Q: The target is the beta-barrel domain-containing protein from Oryza annotated as retrovirus-related Pol polyprotein from transposon TNT 1-94-like.

Target sequence: MLRLFTQIQQYLMVLIALPIPRVITQPTHPLSVFGPRLERDGTVEFQLVLDSGASMHVVGDYRILREVNLFNVHSWATLPDKSQLRVVGIGVIEMDGFRIPNVSLVEGLRKNLISVSQLDRDHGLCSCFRKRMCEVMTAGGTVVGGAILEDDNLYLLRYLEVPKPDETDP

Starting minibinder: GYYLTFNVQDEDEDGKIYEYALEFATEDLKIEFLDLYFENVDKVSPDELIELIEEFIEENKDDIDAEVEIN

Modelled complex:
Amino acid sequence: MLRLFTQIQQYLMVLIALPIPRVITQPTHPLSVFGPRLERDGTVEFQLVLDSGASMHVVGDYRILREVNLFNVHSWATLPDKSQLRVVGIGVIEMDGFRIPNVSLVEGLRKNLISVSQLDRDHGLCSCFRKRMCEVMTAGGTVVGGAILEDDNLYLLRYLEVPKPDETDP
Amino acid sequence: GYYLTFNVQDEDEDGKIYEYALEFATEDLKIEFLDLYFENVDKVSPDELIELIEEFIEENKDDIDAEVEIN
């Protein structure tokens, strides 16, 4: 639909503290076209895009979420073409190589976006973009995730394990 | 674990809110429930949805640990 427009707008929001990756880099790696396949019991396959323009983590498929809370009163996500999709719940991506909490479930969404700004806001994780890669790091410099720039100029996450807070929960 | 929480608000004069917390023994059962929920949530009344949910829980009671609070 307007995926190209959406992608262009989402790229306009870049962290200022790092070199701004305004460059539409020609990809030199052939293709890990699909990124790491998110296999859980061998049945789920999807891609996660690390996105500096997304204000929150969003997915369109509840099959990749654990610990889901469905909302009785829905909010709306506004796409760049001004169309609106319902935010119907929140959950956790938890699979081999991935642990990402606070992910919004958006009905009808066809891309899964992991928000650079939410990682920073919620967990203090910074994202460093260089050489067609991004490393997601803690303030102490520990690398907890990585993404590779693909032929379509999207950073596809290869892994991301957001550190758990020390928990005695609940 | 395979947890799901949600509310269903009865639109009757009472305005009761059914608060569900479900724990499924398997991911597949959770997905089966979510398929049922999303297929019906916009198509049937809240009372009908509650009946479908309760029937699903009862049919799978050995594999679902369910808590329901009505407010």
């Amino acid at each position: 639909m307007l995926r190209l427009f959406t992608q262009i707008q989402q790229y306009l929001m870049v962290l200022i503290a790092l070199p701004i990756p305004r460059v539409i880099t020609q990809p030199t790696h052939p293709l890990s076209v699909f990124g790491p396949r998110l296999e859980r019991d061998g049945t789920v396959e999807f891609q996660l895009v690390l996105d500096s323009g997304a204000s929150m983590h969003v997915v369109g498929d509840y099959r990749i979420l654990r610990e889901v809370n469905l909302f009785n009163v829905h909010s709306w996500a506004t796409l760049p073409d001004k169309s609106q999709l319902r935010v119907v719940g929140i959950g956790v991506i938890e699979m081999d190589g991935f642990r990402i909490p606070n992910v919004s479930l958006v009905e009808g969404l066809r891309k899964n976006l992991i928000s650079v700004s939410q990682l920073d806001r919620d967990h203090g994780l910074c994202s460093c973009f260089r050489k067609r890669m991004c490393e997601v790091m803690t303030a102490g410099g520990t690398v907890v995730g990585g993404a590779i720039l693909e032929d379509d100029n999207l950073y596809l996450l290869r892994y991301l394990e957001v550190p758990k807070p020390d928990e005695t929960d609940p | 674990g395979y947890y799901l929480t949600f509310n269903v608000q009865d639109e009757d004069e009472d305005g009761k809110i059914y608060e569900y917390a479900l724990e499924f023994a398997t991911e597949d059962l959770k997905i089966e429930f979510l398929d049922l929920y999303f297929e019906n949530v916009d198509k049937v009344s809240p009372d009908e949805l509650i009946e479908l949910i309760e029937e699903f829980i009862e049919e799978n009671k050995d594999d679902i640990d369910a808590e329901v609070e009505i407010n």

All structures and effects on binding here are a prediction model's presumably reasonable guesses, not measurements.

The first trial is T5F in the binder. What happens?

A: T5 pairs its backbone with target V68 and L70 and hydrogen-bonds to N69. The replacement comes out behind in the prediction, so the starting design remains the incumbent. The variant has no reliable placement on the target, perhaps because a bulky ring cannot supply threonine's hydroxyl.

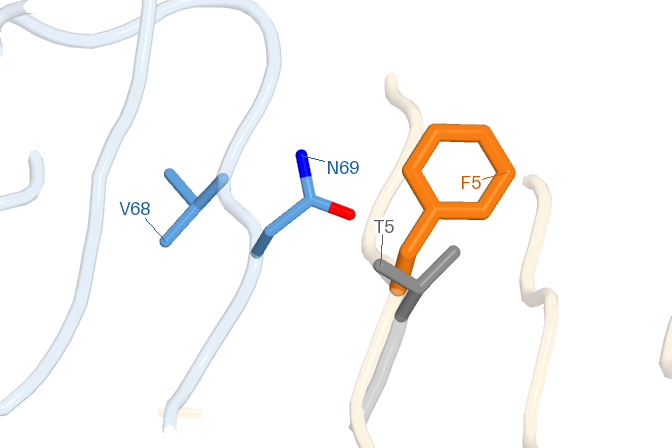
T5F beside target V68 and N69, with the old side chain gray, the new one orange and target residues blue. Throughout, dashed lines are the polar contacts of just the one model drawn; the discussion ignores those that don't recur across predictions.

Q: What about K30P?

A: K30, in the binder's first helix, hydrogen-bonds to the backbone of target L65. Proline is predicted to be deleterious, and the binding mode is uncertain. It cannot donate that bond and may distort the helix.

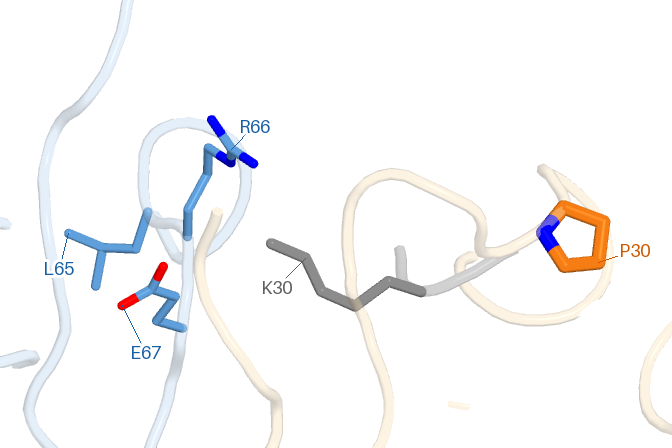
K30P, laid onto the earlier pose, near target L65, R66 and E67.

Q: How do G1R, T5S and F38V fare together?

A: G1 grazes target R66 and E67, T5 pairs with the target strand, and F38 rests against target Y62, L70, V88 and L105. Predicted binding is reduced, with no dependable complex. Valine may underfill the phenylalanine's place, though any of the replacements could be responsible.

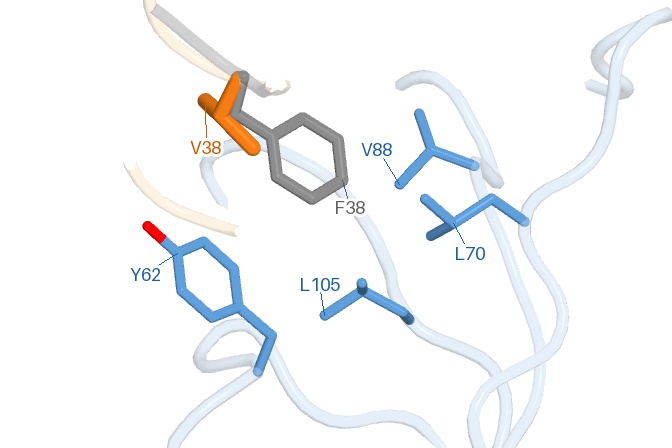
F38V, laid onto the earlier pose, among target Y62, L70, V88 and L105.

Q: And D35E?

A: D35 hydrogen-bonds to target Y62 and forms a salt bridge with R63. The calculation disfavors glutamate and leaves the pose unsettled. The charge is the same, so the extra length may misplace the carboxylate.

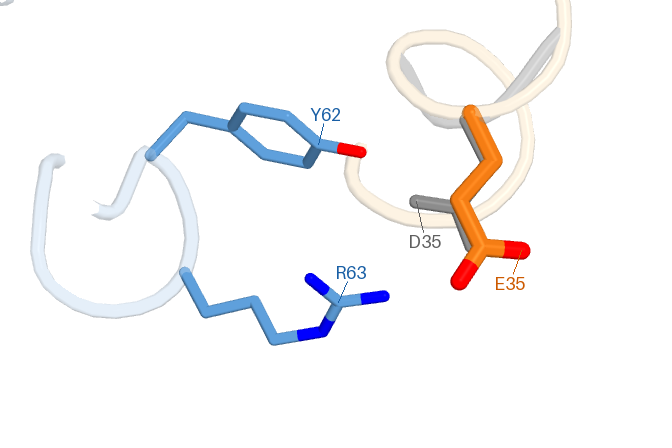
D35E, laid onto the earlier pose, beside target Y62 and R63.

Q: What comes of L4Y, K30Y and L34I?

A: L4 lies against target V68 and L70, K30 bonds to target L65's backbone, and L34 touches target Y62. The combination is predicted to be harmful. With no trustworthy pose, contacts cannot show which replacement matters.

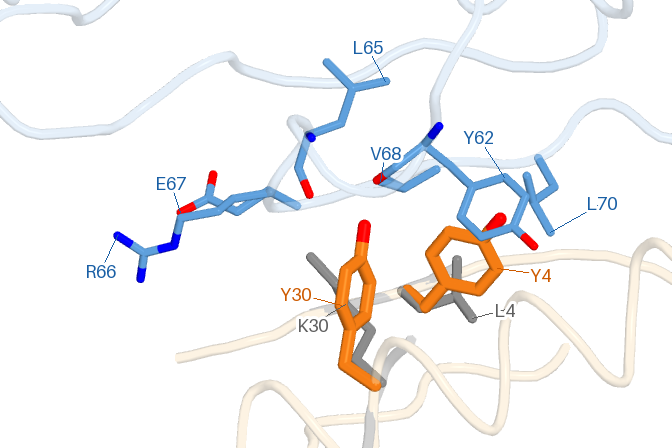
K30Y and L4Y, laid onto the earlier pose, near target Y62, L65, V68 and L70.

Q: What does L34I do alone?

A: L34 leans on target Y62, and this variant falls behind the incumbent in the prediction. Its placement is unclear. Isoleucine branches closer to the backbone than leucine, which may suit both the helix and the packing less well.

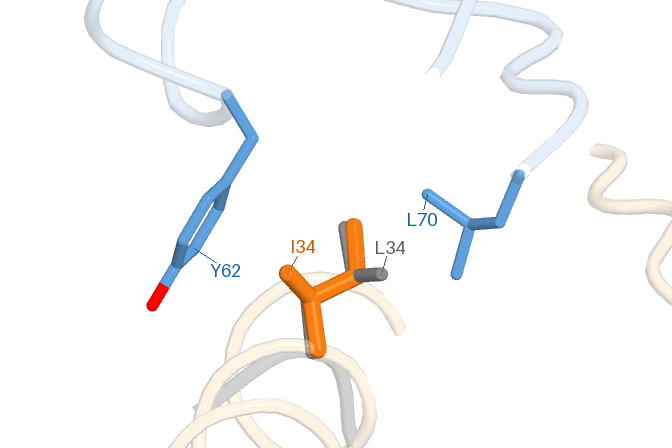
L34I, laid onto the earlier pose, near target Y62 and L70.

Q: How about I31A?

A: I31 sits against target R63. Alanine reduces predicted binding, and no clear pose emerges. A methyl group is probably too short to cover the nonpolar stem of the arginine.

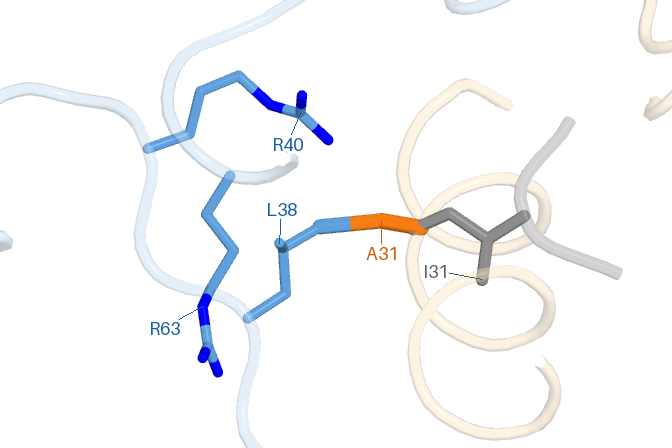
I31A with target L38, R40 and R63.

Q: What does K30Y do alone?

A: K30 donates a hydrogen bond to the backbone of target L65. Tyrosine comes out far ahead in the prediction, and this variant becomes the incumbent. Y30 keeps the bond, while binder Y2 gains packing against target R66. A rigid ring may hold the donor more steadily than lysine does. The earlier loss with K30Y therefore seems to stem from its companions.

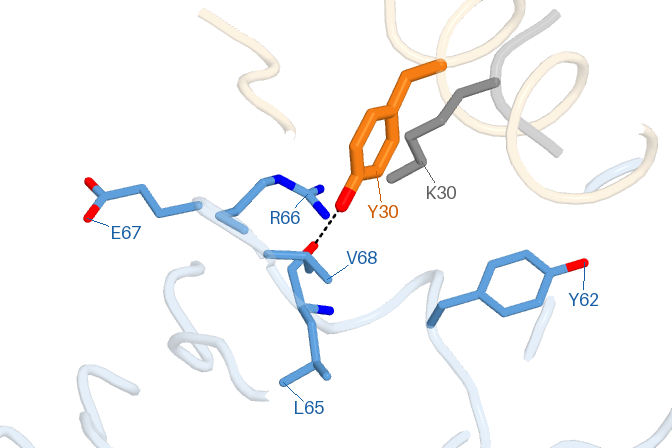
K30Y near target Y62, L65, R66, E67 and V68.

Q: Next come L4I, L34I and Y37I. What is the result?

A: All three original residues touch target L70, with L4 also reaching target V68 and L34 target Y62. The set is strongly disfavored by the calculation and cannot be placed reliably. Reshaping so much packing around one leucine may spoil the fit.

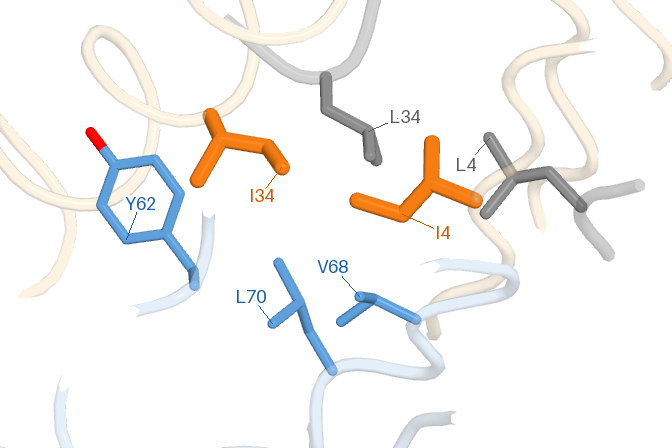
L4I and L34I around target Y62, V68 and L70.

Q: And T5S, N7P and I31F?

A: T5 bonds to target V68, N69 and L70, N7 bonds to and lies against target N72, and I31 contacts target R63. Predicted binding is greatly reduced. S5 keeps threonine's bonds, P7 touches target N72 without the hydrogen bond, and F31 meets target R63 and R66. Proline may disturb the binder's strand, but its effect is not isolated.

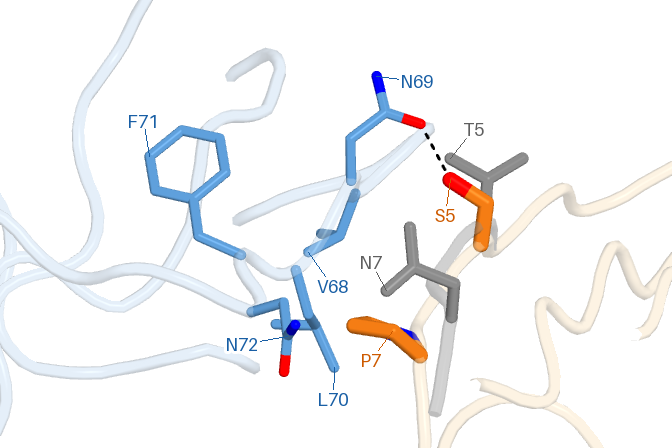
T5S and N7P along target V68 through N72.

Q: What happens with Y3K?

A: Y3 makes a backbone hydrogen bond with target V68. The replacement is predicted to be beneficial and joins the incumbent. K3 keeps that bond, so the contacts do not explain the gain, although its positive charge may complement nearby target E67.

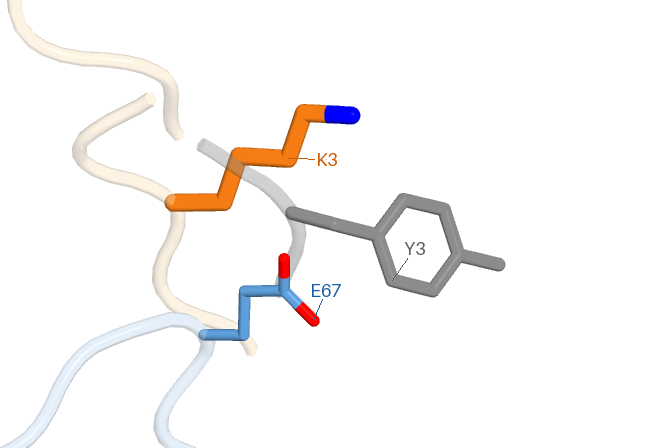
Y3K beside target E67.

Q: How do Y2F, D28Q and D35T fare?

A: In the incumbent, Y2 rests on target R66, D28 forms a salt bridge with target R37, and D35 bonds to target Y62. The variant comes out far behind in the prediction. F2 and T35 preserve those contacts, while Q28 has no lasting partner. Removing two negative charges near target arginines may be the cost, though no single replacement can be blamed.

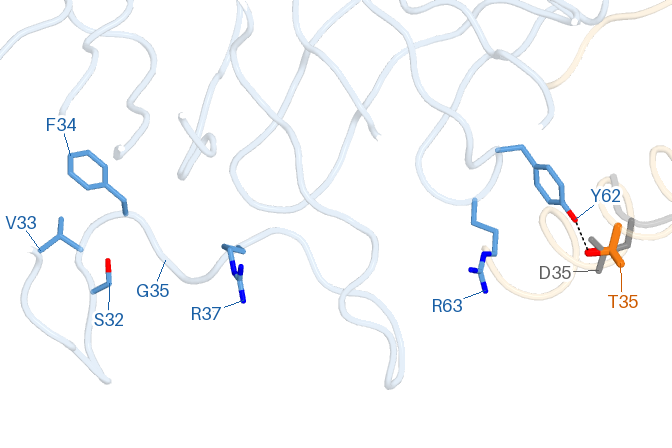
D35T near target F34, R37, Y62 and R63.

Q: What about D10E?

A: D10 has no persistent contact with the target. The replacement is predicted to be neutral and is not carried forward. E10 finds no partner either, which probably explains the similar result.

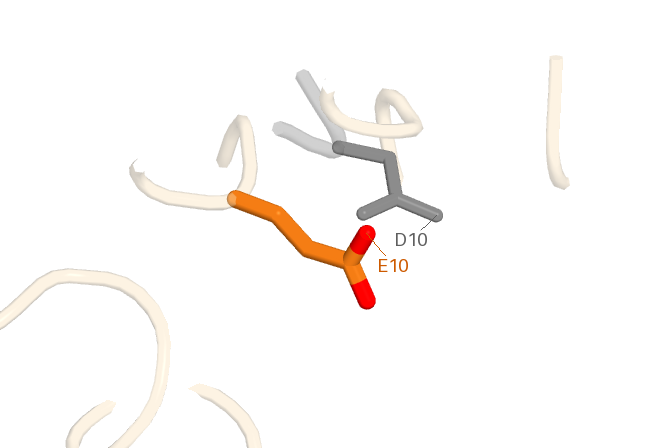
D10E, with no target residue close enough to draw.

Q: And I31M, E32Y and F38Y?

A: I31 touches target R63, E32 has no stable target partner, and F38 nestles among target Y62, L70, V88 and L105. Together the replacements are predicted to be very harmful, leaving no credible pose. One possibility is that tyrosine's hydroxyl is poorly accommodated in that largely nonpolar patch.

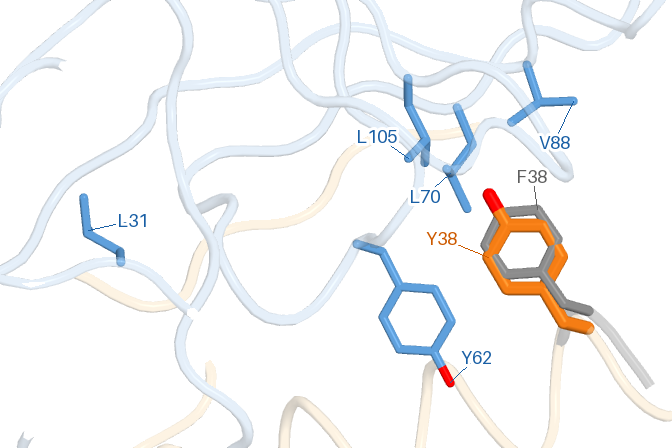
F38Y among target L31, Y62, L70, V88 and L105.

Q: What does D42Q do?

A: D42, in a binder loop, forms a salt bridge with target R86 but also lies near the like-charged target E107. Glutamine is disfavored by the calculation. Q42 hydrogen-bonds to target N72 instead, which suggests that the salt bridge outweighs both the new bond and any relief from repulsion.

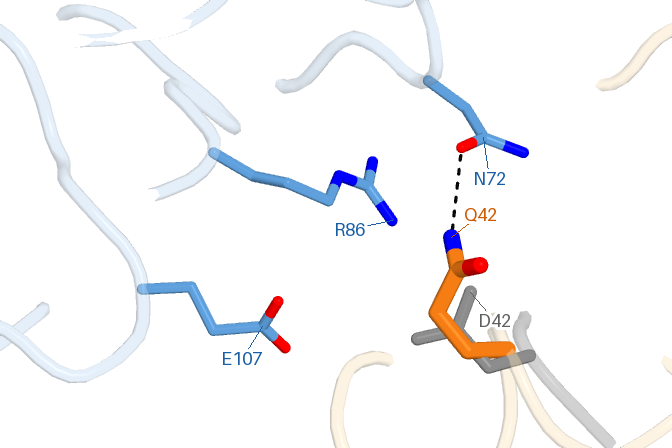
D42Q with target N72, R86 and E107.

Q: What comes of N7S, F33A and P46G?

A: N7 hydrogen-bonds to target N72, while F33 and P46, in the first and second helices, make no sustained target contact. Predicted binding is improved, and all three replacements are kept. S7 only brushes target L70 and N72, and neither A33 nor G46 engages the target steadily. These contacts do not account for the gain, and the credit cannot be divided.

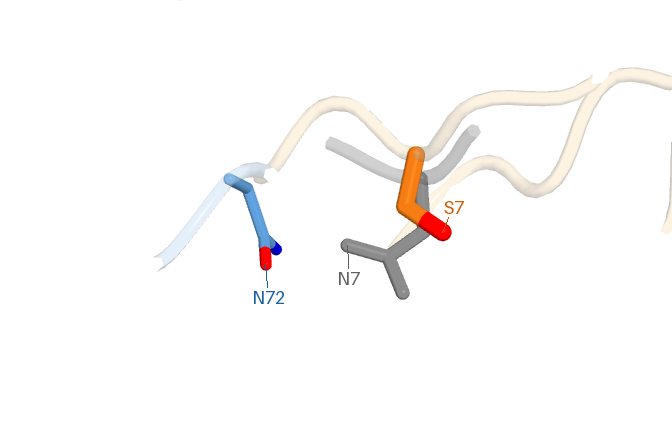
N7S beside target N72.

Q: Which design is best overall?

A: The one carrying Y3K, N7S, K30Y, F33A and P46G comes out far ahead of the start in the prediction, with a confidently modelled interface.

Its sequence is: GYKLTFSVQDEDEDGKIYEYALEFATEDLYIEALDLYFENVDKVSGDELIELIEEFIEENKDDIDAEVEIN

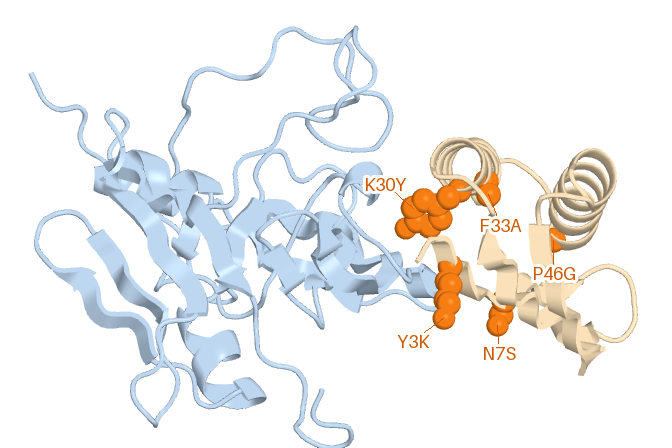
The final complex, with the target pale blue, the binder pale orange and side chains that differ from the start as orange spheres.

Q: What does this target want from a binder?

A: The predictions favor a strand and a helix that converge on target L70. In the binder's strand, K3 and T5 pair through their backbones with target E67, V68 and L70. Lysine suits position 3, beside target E67, and a small hydroxyl side chain at 5 reaches target N69. Nonpolar L4 and F6 cover target L70, while aromatic Y2 lies against target R66.

In the helix, the largest predicted gain comes from tyrosine at 30, which bonds to target L65's backbone and, in the final model, rests against target R66. The calculation favors keeping isoleucine at 31 against target R63, leucine at 34 and tyrosine at 37 around target L70, and phenylalanine at 38 among target F34, Y62, L70, V88 and L105. Acidic binder residues E27, D35 and D42 pair with target R66, R63 and R86, respectively.

Single replacements argue against a bulky ring at 5, proline at 30, trimming 31 to alanine, isoleucine at 34, a longer acid at 35 and removing the charge at 42. Proline at 7, a neutral residue at 28, and valine or tyrosine at 38 also look unfavorable in the predictions, though that evidence comes only from combined replacements.